The target is a GNAT acetyltransferase domain-containing protein from Bacillota: MTAYEIKAVQDAELDTCANVIRQSFLTVAKDFGLTPENCPSNGAFMKNERLLAEKEKGNLMYALYADDIIVGFAAIGKLPDGTFTIEKLAVLPEYRHNGYGRVLIDYAKEQIKRLGGTKISIGIIEENIVLKNWYMTNGFKSTGTKVFEHLPFTVGFMEYNL

The starting design is a 70-residue minibinder: QRLSEIYGEPIPWKDLKDELKKEYSEEQVEALRYLFGVLPDSEKEVTYGEVLEKKKTEDFKDLMIFLRNQ

The predicted pose of the binder on its target:
Amino acid sequence: MTAYEIKAVQDAELDTCANVIRQSFLTVAKDFGLTPENCPSNGAFMKNERLLAEKEKGNLMYALYADDIIVGFAAIGKLPDGTFTIEKLAVLPEYRHNGYGRVLIDYAKEQIKRLGGTKISIGIIEENIVLKNWYMTNGFKSTGTKVFEHLPFTVGFMEYNL
Amino acid sequence: QRLSEIYGEPIPWKDLKDELKKEYSEEQVEALRYLFGVLPDSEKEVTYGEVLEKKKTEDFKDLMIFLRNQ
Repeated sequence: MTAYEIKAVQDAELDTCANVIRQSFLTVAKDFGLTPENCPSNGAFMKNERLLAEKEKGNLMYALYADDIIVGFAAIGKLPDGTFTIEKLAVLPEYRHNGYGRVLIDYAKEQIKRLGGTKISIGIIEENIVLKNWYMTNGFKSTGTKVFEHLPFTVGFMEYNL
Repeated sequence: QRLSEIYGEPIPWKDLKDELKKEYSEEQVEALRYLFGVLPDSEKEVTYGEVLEKKKTEDFKDLMIFLRNQ
């Protein structure tokens, strides 16, 4: 693994991070037929102003650097009931399979632990078997699935206990 | 037009979503659309009171976890 560093995202870096998110999620959007019309909130369609708004509302955001280039991103969110989430976990397609996703998710787990979190909840496209297996390799367990009308896939829910 | 002023008024989803977007995040509006079981331009009438009830559900929380992850 080449040298890397994870840093908290500053406002000046948000536009770059939004592009990393878009590029990362475009491959998923292509594979599953996602469009701005059917899944407008997907990371493939991330708007720069949306990412700024999320940071201003208290989302914690982290960028992964390799050779002084931002190549990955992850955010930590907290729902009104106190549920911790990992959000917009992204690695540029050309930098995948270097272990950067695991580095980011382990970093996020440690930050949530420091915040007093005991559980992390996520939701995925259940039919994305590669991603589901990757989360399981990283210690997440399936907790159920749901189908919603006009959503063209099954939503799979997973949890990690800290 | 303020959401509190139309609390009980049946309004087509296609029109209510535009009012919701003034105060709610894109993910929240998208989650609500799935919970009402409608397409973006649906003529199905709903009330803001029903929106507030949908926001209290476990399905809304689950959709928010999913949509924010994606």

Binder helix 3 lies against target loops E37–G43 and F148–F153, with target R50 nearby. Binder helix 5 and its tail cross the target strands around T85–E87 and S121–I125. Every structure and outcome here is computed, and none is a laboratory measurement.

Round 1. True or false: R33A/L67D is predicted to bind less tightly than the starting design?

Result: True, by a wide margin. A33 loses the hydrogen bond to target N38's backbone. D67 bonds to target S41, but binder E30 loses its bonds there, and binder Y34 releases target N38. The new carboxylate may disturb this polar network.

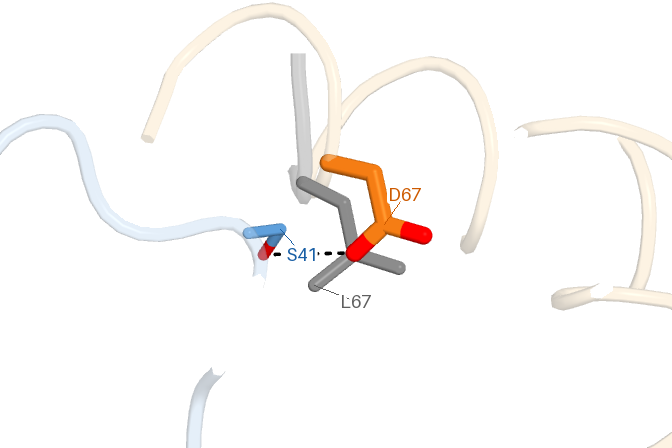
L67D beside target S41, with the old side chain gray, the new one orange and target residues blue. In every panel, a dashed line is a polar contact in that particular model; some don't hold up in repeat predictions, and the text doesn't count them.

Round 2. Is Y34S/F66V/N69V favourable for predicted binding?

Result: No, unfavourable. S34 bonds to target E149's backbone but gives up the ring's packing against target H150 and L151. V66 reaches less of the hydrophobic surface, and V69 cannot make asparagine's hydrogen bond to target I86. Their effects cannot be separated.

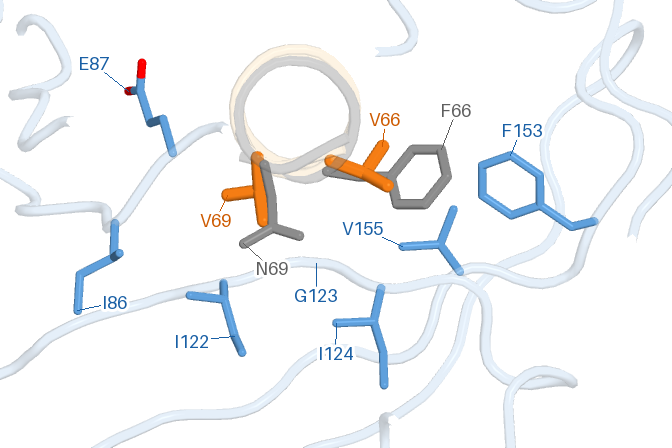
N69V and F66V near target I86, I122, G123 and F153.

Round 3. Is F66V/R68K expected to keep, gain or lose binding?

Result: A gain is expected, and this becomes the running best. V66 leaves target I125 but still meets target G123, I124, F153 and V155. K68 rests against target L79 and E87, without arginine's salt bridge. These contacts do not readily explain the gain.

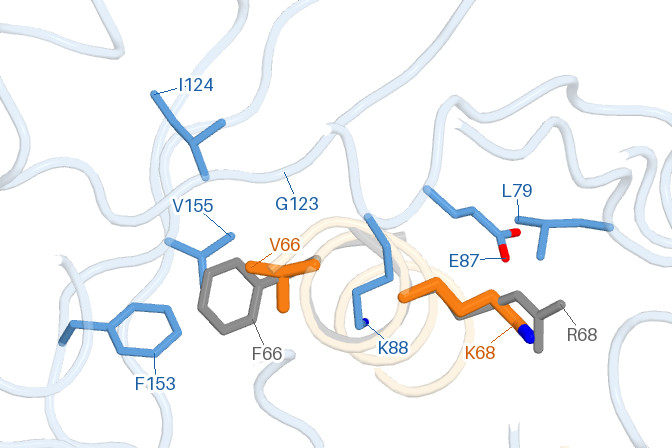
F66V and R68K with target L79, E87, F153 and V155.

Round 4. True or false: E30M/L39V/K61Y is predicted to bind less tightly than the running best?

Result: True. M30 lacks glutamate's hydrogen bonds to target S41, and the shorter V39 falls away from target H150. Y61 exchanges a salt bridge with target D81 for a hydrogen bond, perhaps a poorer match for that charge.

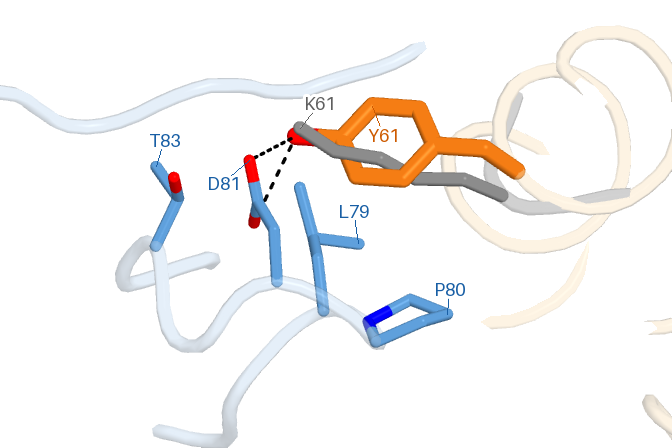
K61Y beside target L79, P80, D81 and T83.

Round 5. Does E30R/L63V favour modelled binding?

Result: No, it is strongly unfavourable. R30 still bonds to target S41 but loses its backbone and the contact with target C39. V63 still meets target F148, although valine's branching suits helices poorly. Binder N69 also loses its backbone bond to target K88.

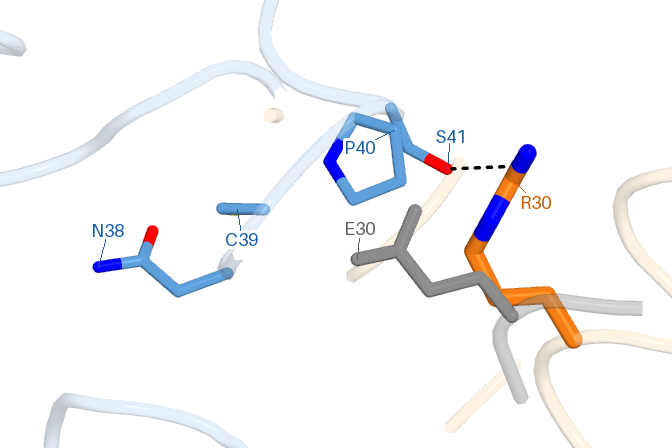
E30R against target N38, C39, P40 and S41.

Round 6. Should we expect R33Q/L63H to keep, gain or lose binding?

Result: Expect a large loss. R33 only grazes the target in the running best, and Q33 finds no lasting partner. H63 touches target H150 as well as F148, but binder L35 leaves target F148. A polar ring may fit this hydrophobic spot badly.

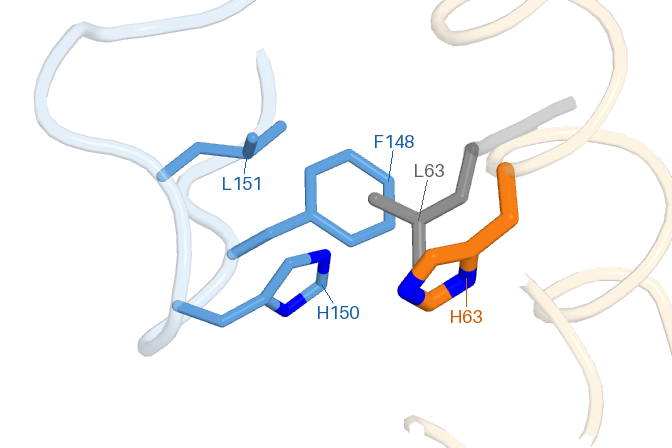
L63H near target F148, H150 and L151.

Round 7. True or false: L39N/P40H weakens predicted binding?

Result: False; it is roughly equal, and the running best stands. N39 swaps packing for a hydrogen bond with target H150, and H40 bonds to target E37's backbone. Binder E30 loses its bonds to target S41, possibly offsetting these additions.

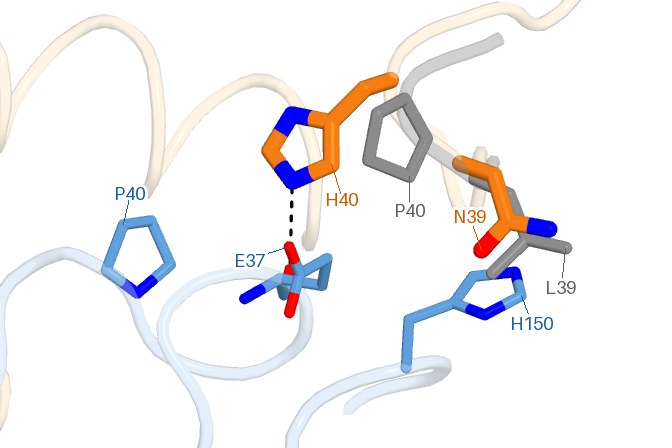
Binder replacements P40H and L39N with target E37, P40 and H150.

Round 8. Is Y34Q/G37W/K68F a favourable change for computed binding?

Result: No, highly unfavourable. The variant cannot be placed reliably, so its contacts are unknown. It removes the Y34 ring from target H150 and L151, and the K68 charge from beside target E87. Tryptophan may also crowd the loop where binder G37 bonds to target H150.

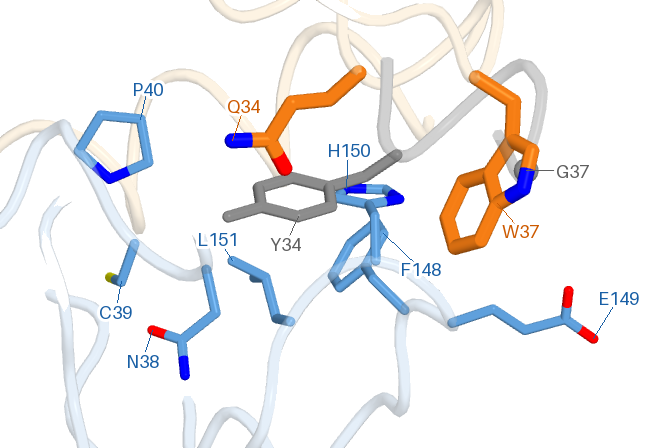
Y34Q and G37W with target N38, F148, H150 and L151.

Round 9. Is E27L/N69Q predicted to keep, gain or lose binding?

Result: It is predicted to keep it, and is not carried forward. L27 trades a salt bridge with target R50 for contact with target S41, also removing a like charge near target E54. Q69 bonds to target Y135 instead of I86 and K88. The exchanges may balance.

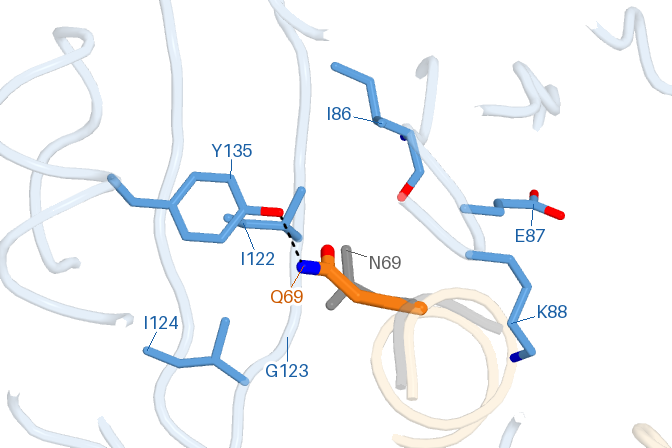
N69Q among target I86, K88, I122 and Y135.

Round 10. True or false: R33E/V38T is modelled as binding less tightly than the running best?

Result: True. Both positions go from glancing contact to nothing stable, and binder L35, G37 and L39 lose their hold on target F148 and H150. The cost may therefore come through neighbouring residues.

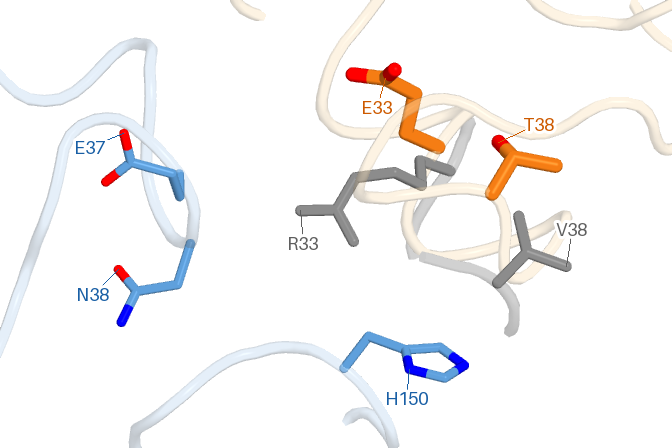
R33E and V38T near target E37, N38 and H150.

Round 11. Does Y34F/V38F/V66F favour predicted binding?

Result: No, it is unfavourable. F34 keeps its packing but, lacking a hydroxyl, loses the bond to target N38. F38, like valine, only brushes target H150. F66 regains target I125 while binder Q70 loses target N42 and I124, suggesting that the ring shifts the tail.

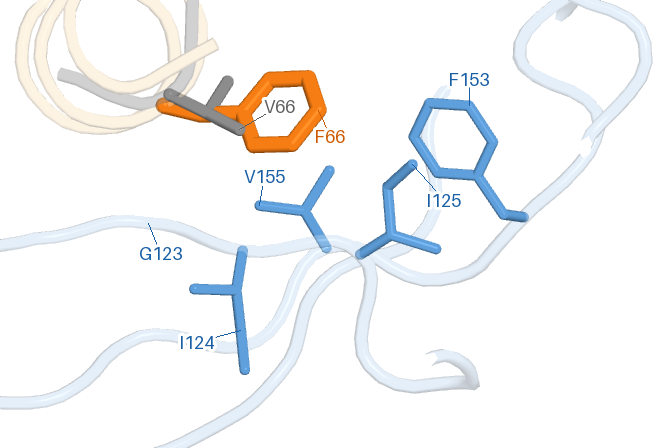
V66F against target G123, I124, I125, F153 and V155.

Round 12. Is E26I/D62G/Q70N expected to keep, gain or lose binding?

Result: It is expected to gain, and becomes the running best. I26 nestles against target P40, S41 and R50, where glutamate makes little contact. N70 gives up packing on target I124 and I125 but bonds to target G123's backbone. Together these may outweigh losing binder D62's salt bridge to target K146 and binder E30's bonds to target S41.

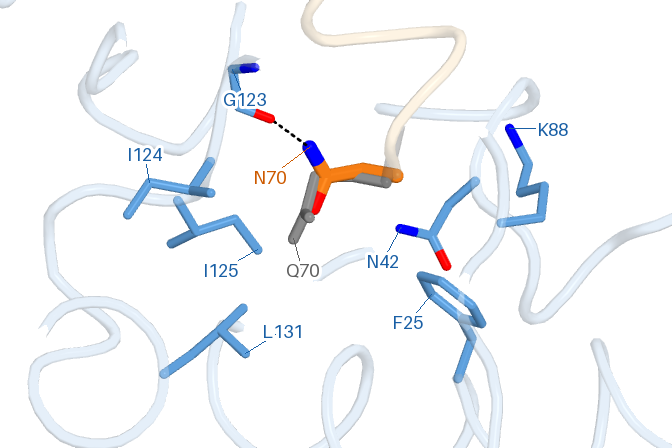
Q70N with target N42, G123, I124 and I125.

Round 13. True or false: I26E/V66F/N70Q loosens predicted binding?

Result: True. E26 loses isoleucine's packing, and Q70 loses the bond to target G123. F66 reaches target I125 again, while binder K68 loses the salt bridge to target E87 regained in round 12. All three replacements restore starting residues, and none can be blamed alone.

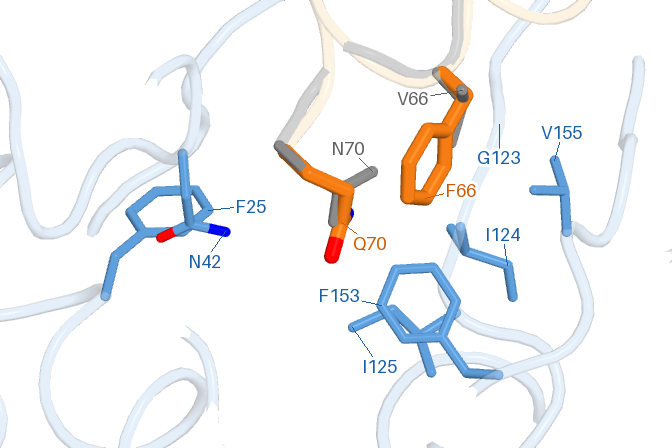
N70Q and V66F near target N42, G123, I124 and F153.

Round 14. Is E30T/L63F/N69T favourable for modelled binding?

Result: No, very unfavourable. T30 retains contact with target P40, and F63 reaches target L151 alongside F148. T69 bonds to target G123 but abandons target I86 and K88. Losing those anchors, or crowding at binder position 63, could be responsible.

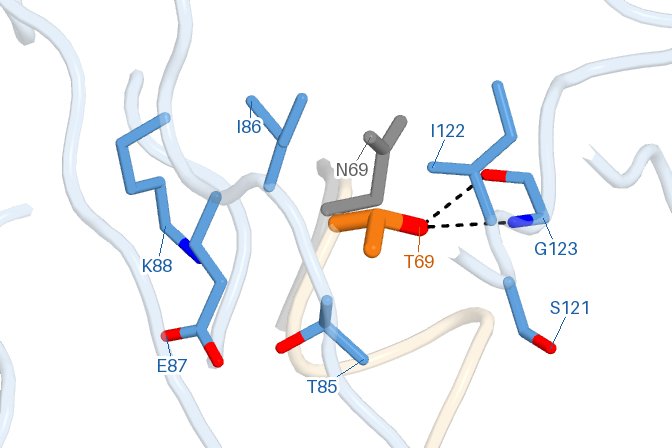
N69T beside target T85, I86, K88 and G123.

Round 15. Should we expect I26V/G37I/L63Y to keep, gain or lose binding?

Result: Expect a steep loss, with no trustworthy bound arrangement to inspect. V26 shortens a side chain that leans on target P40, S41 and R50. I37 replaces a flexible loop glycine, and Y63 may be too bulky for leucine's place against target F148.

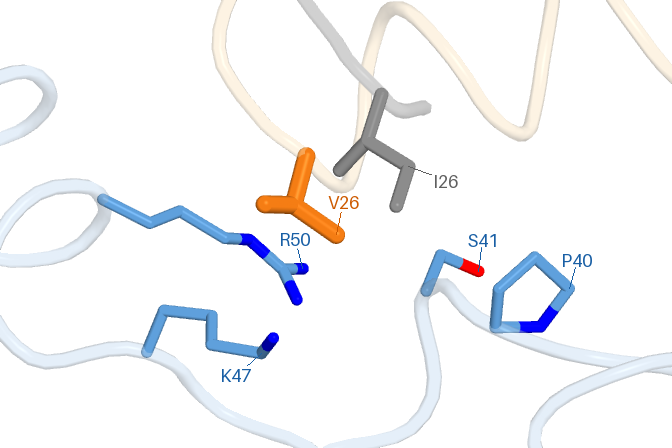
I26V laid onto the earlier design's pose, with target P40, S41, K47 and R50.

Round 16. True or false: L39S/L67S/N70W is predicted to bind less tightly than the running best?

Result: True, far less tightly, and its position on the target is uncertain. The serines remove hydrophobic leucines, including the one resting on target H150. W70 may not fit where asparagine tucks between target N42, G43 and G123.

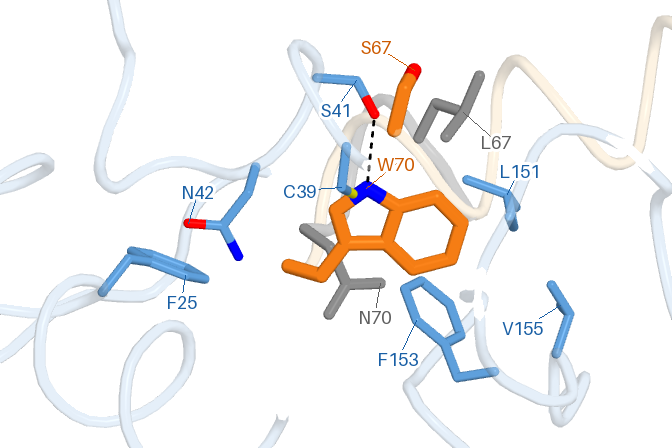
N70W and L67S with target F25, S41, N42 and F153.

The best design overall comes from round 12 and carries E26I/D62G/F66V/R68K/Q70N. Its interface is confidently modelled, and it is predicted to bind better than the start: QRLSEIYGEPIPWKDLKDELKKEYSIEQVEALRYLFGVLPDSEKEVTYGEVLEKKKTEDFKGLMIVLKNN

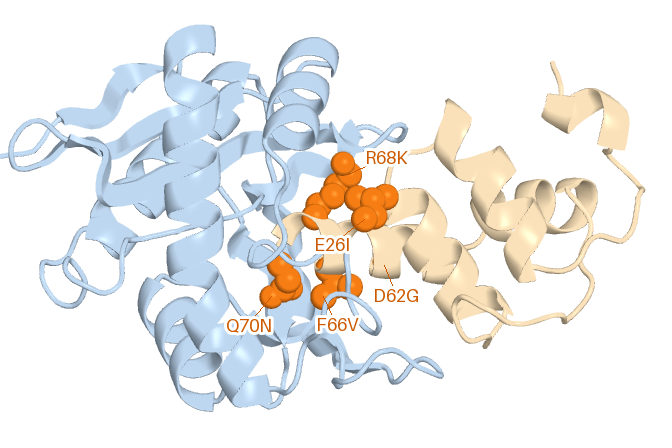
The whole final complex, target pale blue and binder pale orange, with side chains that differ from the start as orange spheres.

The predictions favour a binder that combines compact hydrophobic packing with hydrogen bonds to the target's backbone, although grouped replacements leave each single preference an inference. On binder helix 3, they favour isoleucine at 26 against target P40, S41 and R50, and tyrosine at 34, which bonds to target N38 while covering target H150 and L151. On helix 5, they favour leucine at 63 against target F148, aliphatic residues at 65 and 66 over the strands, and complementary charges: binder D59, K61 and K68 facing target K146, D81 and E87. Amides suit binder positions 69 and 70, with asparagine or glutamine at 69 and asparagine at 70.

Binder positions 27, 39 and 40 tolerate some exchanges that supply a new contact. The changes to avoid, each seen alongside others in variants with weaker predicted binding, are replacing binder Y34 or L63, adding bulk at 37 or 70, putting small polar residues at 67, and using valine or threonine at 69.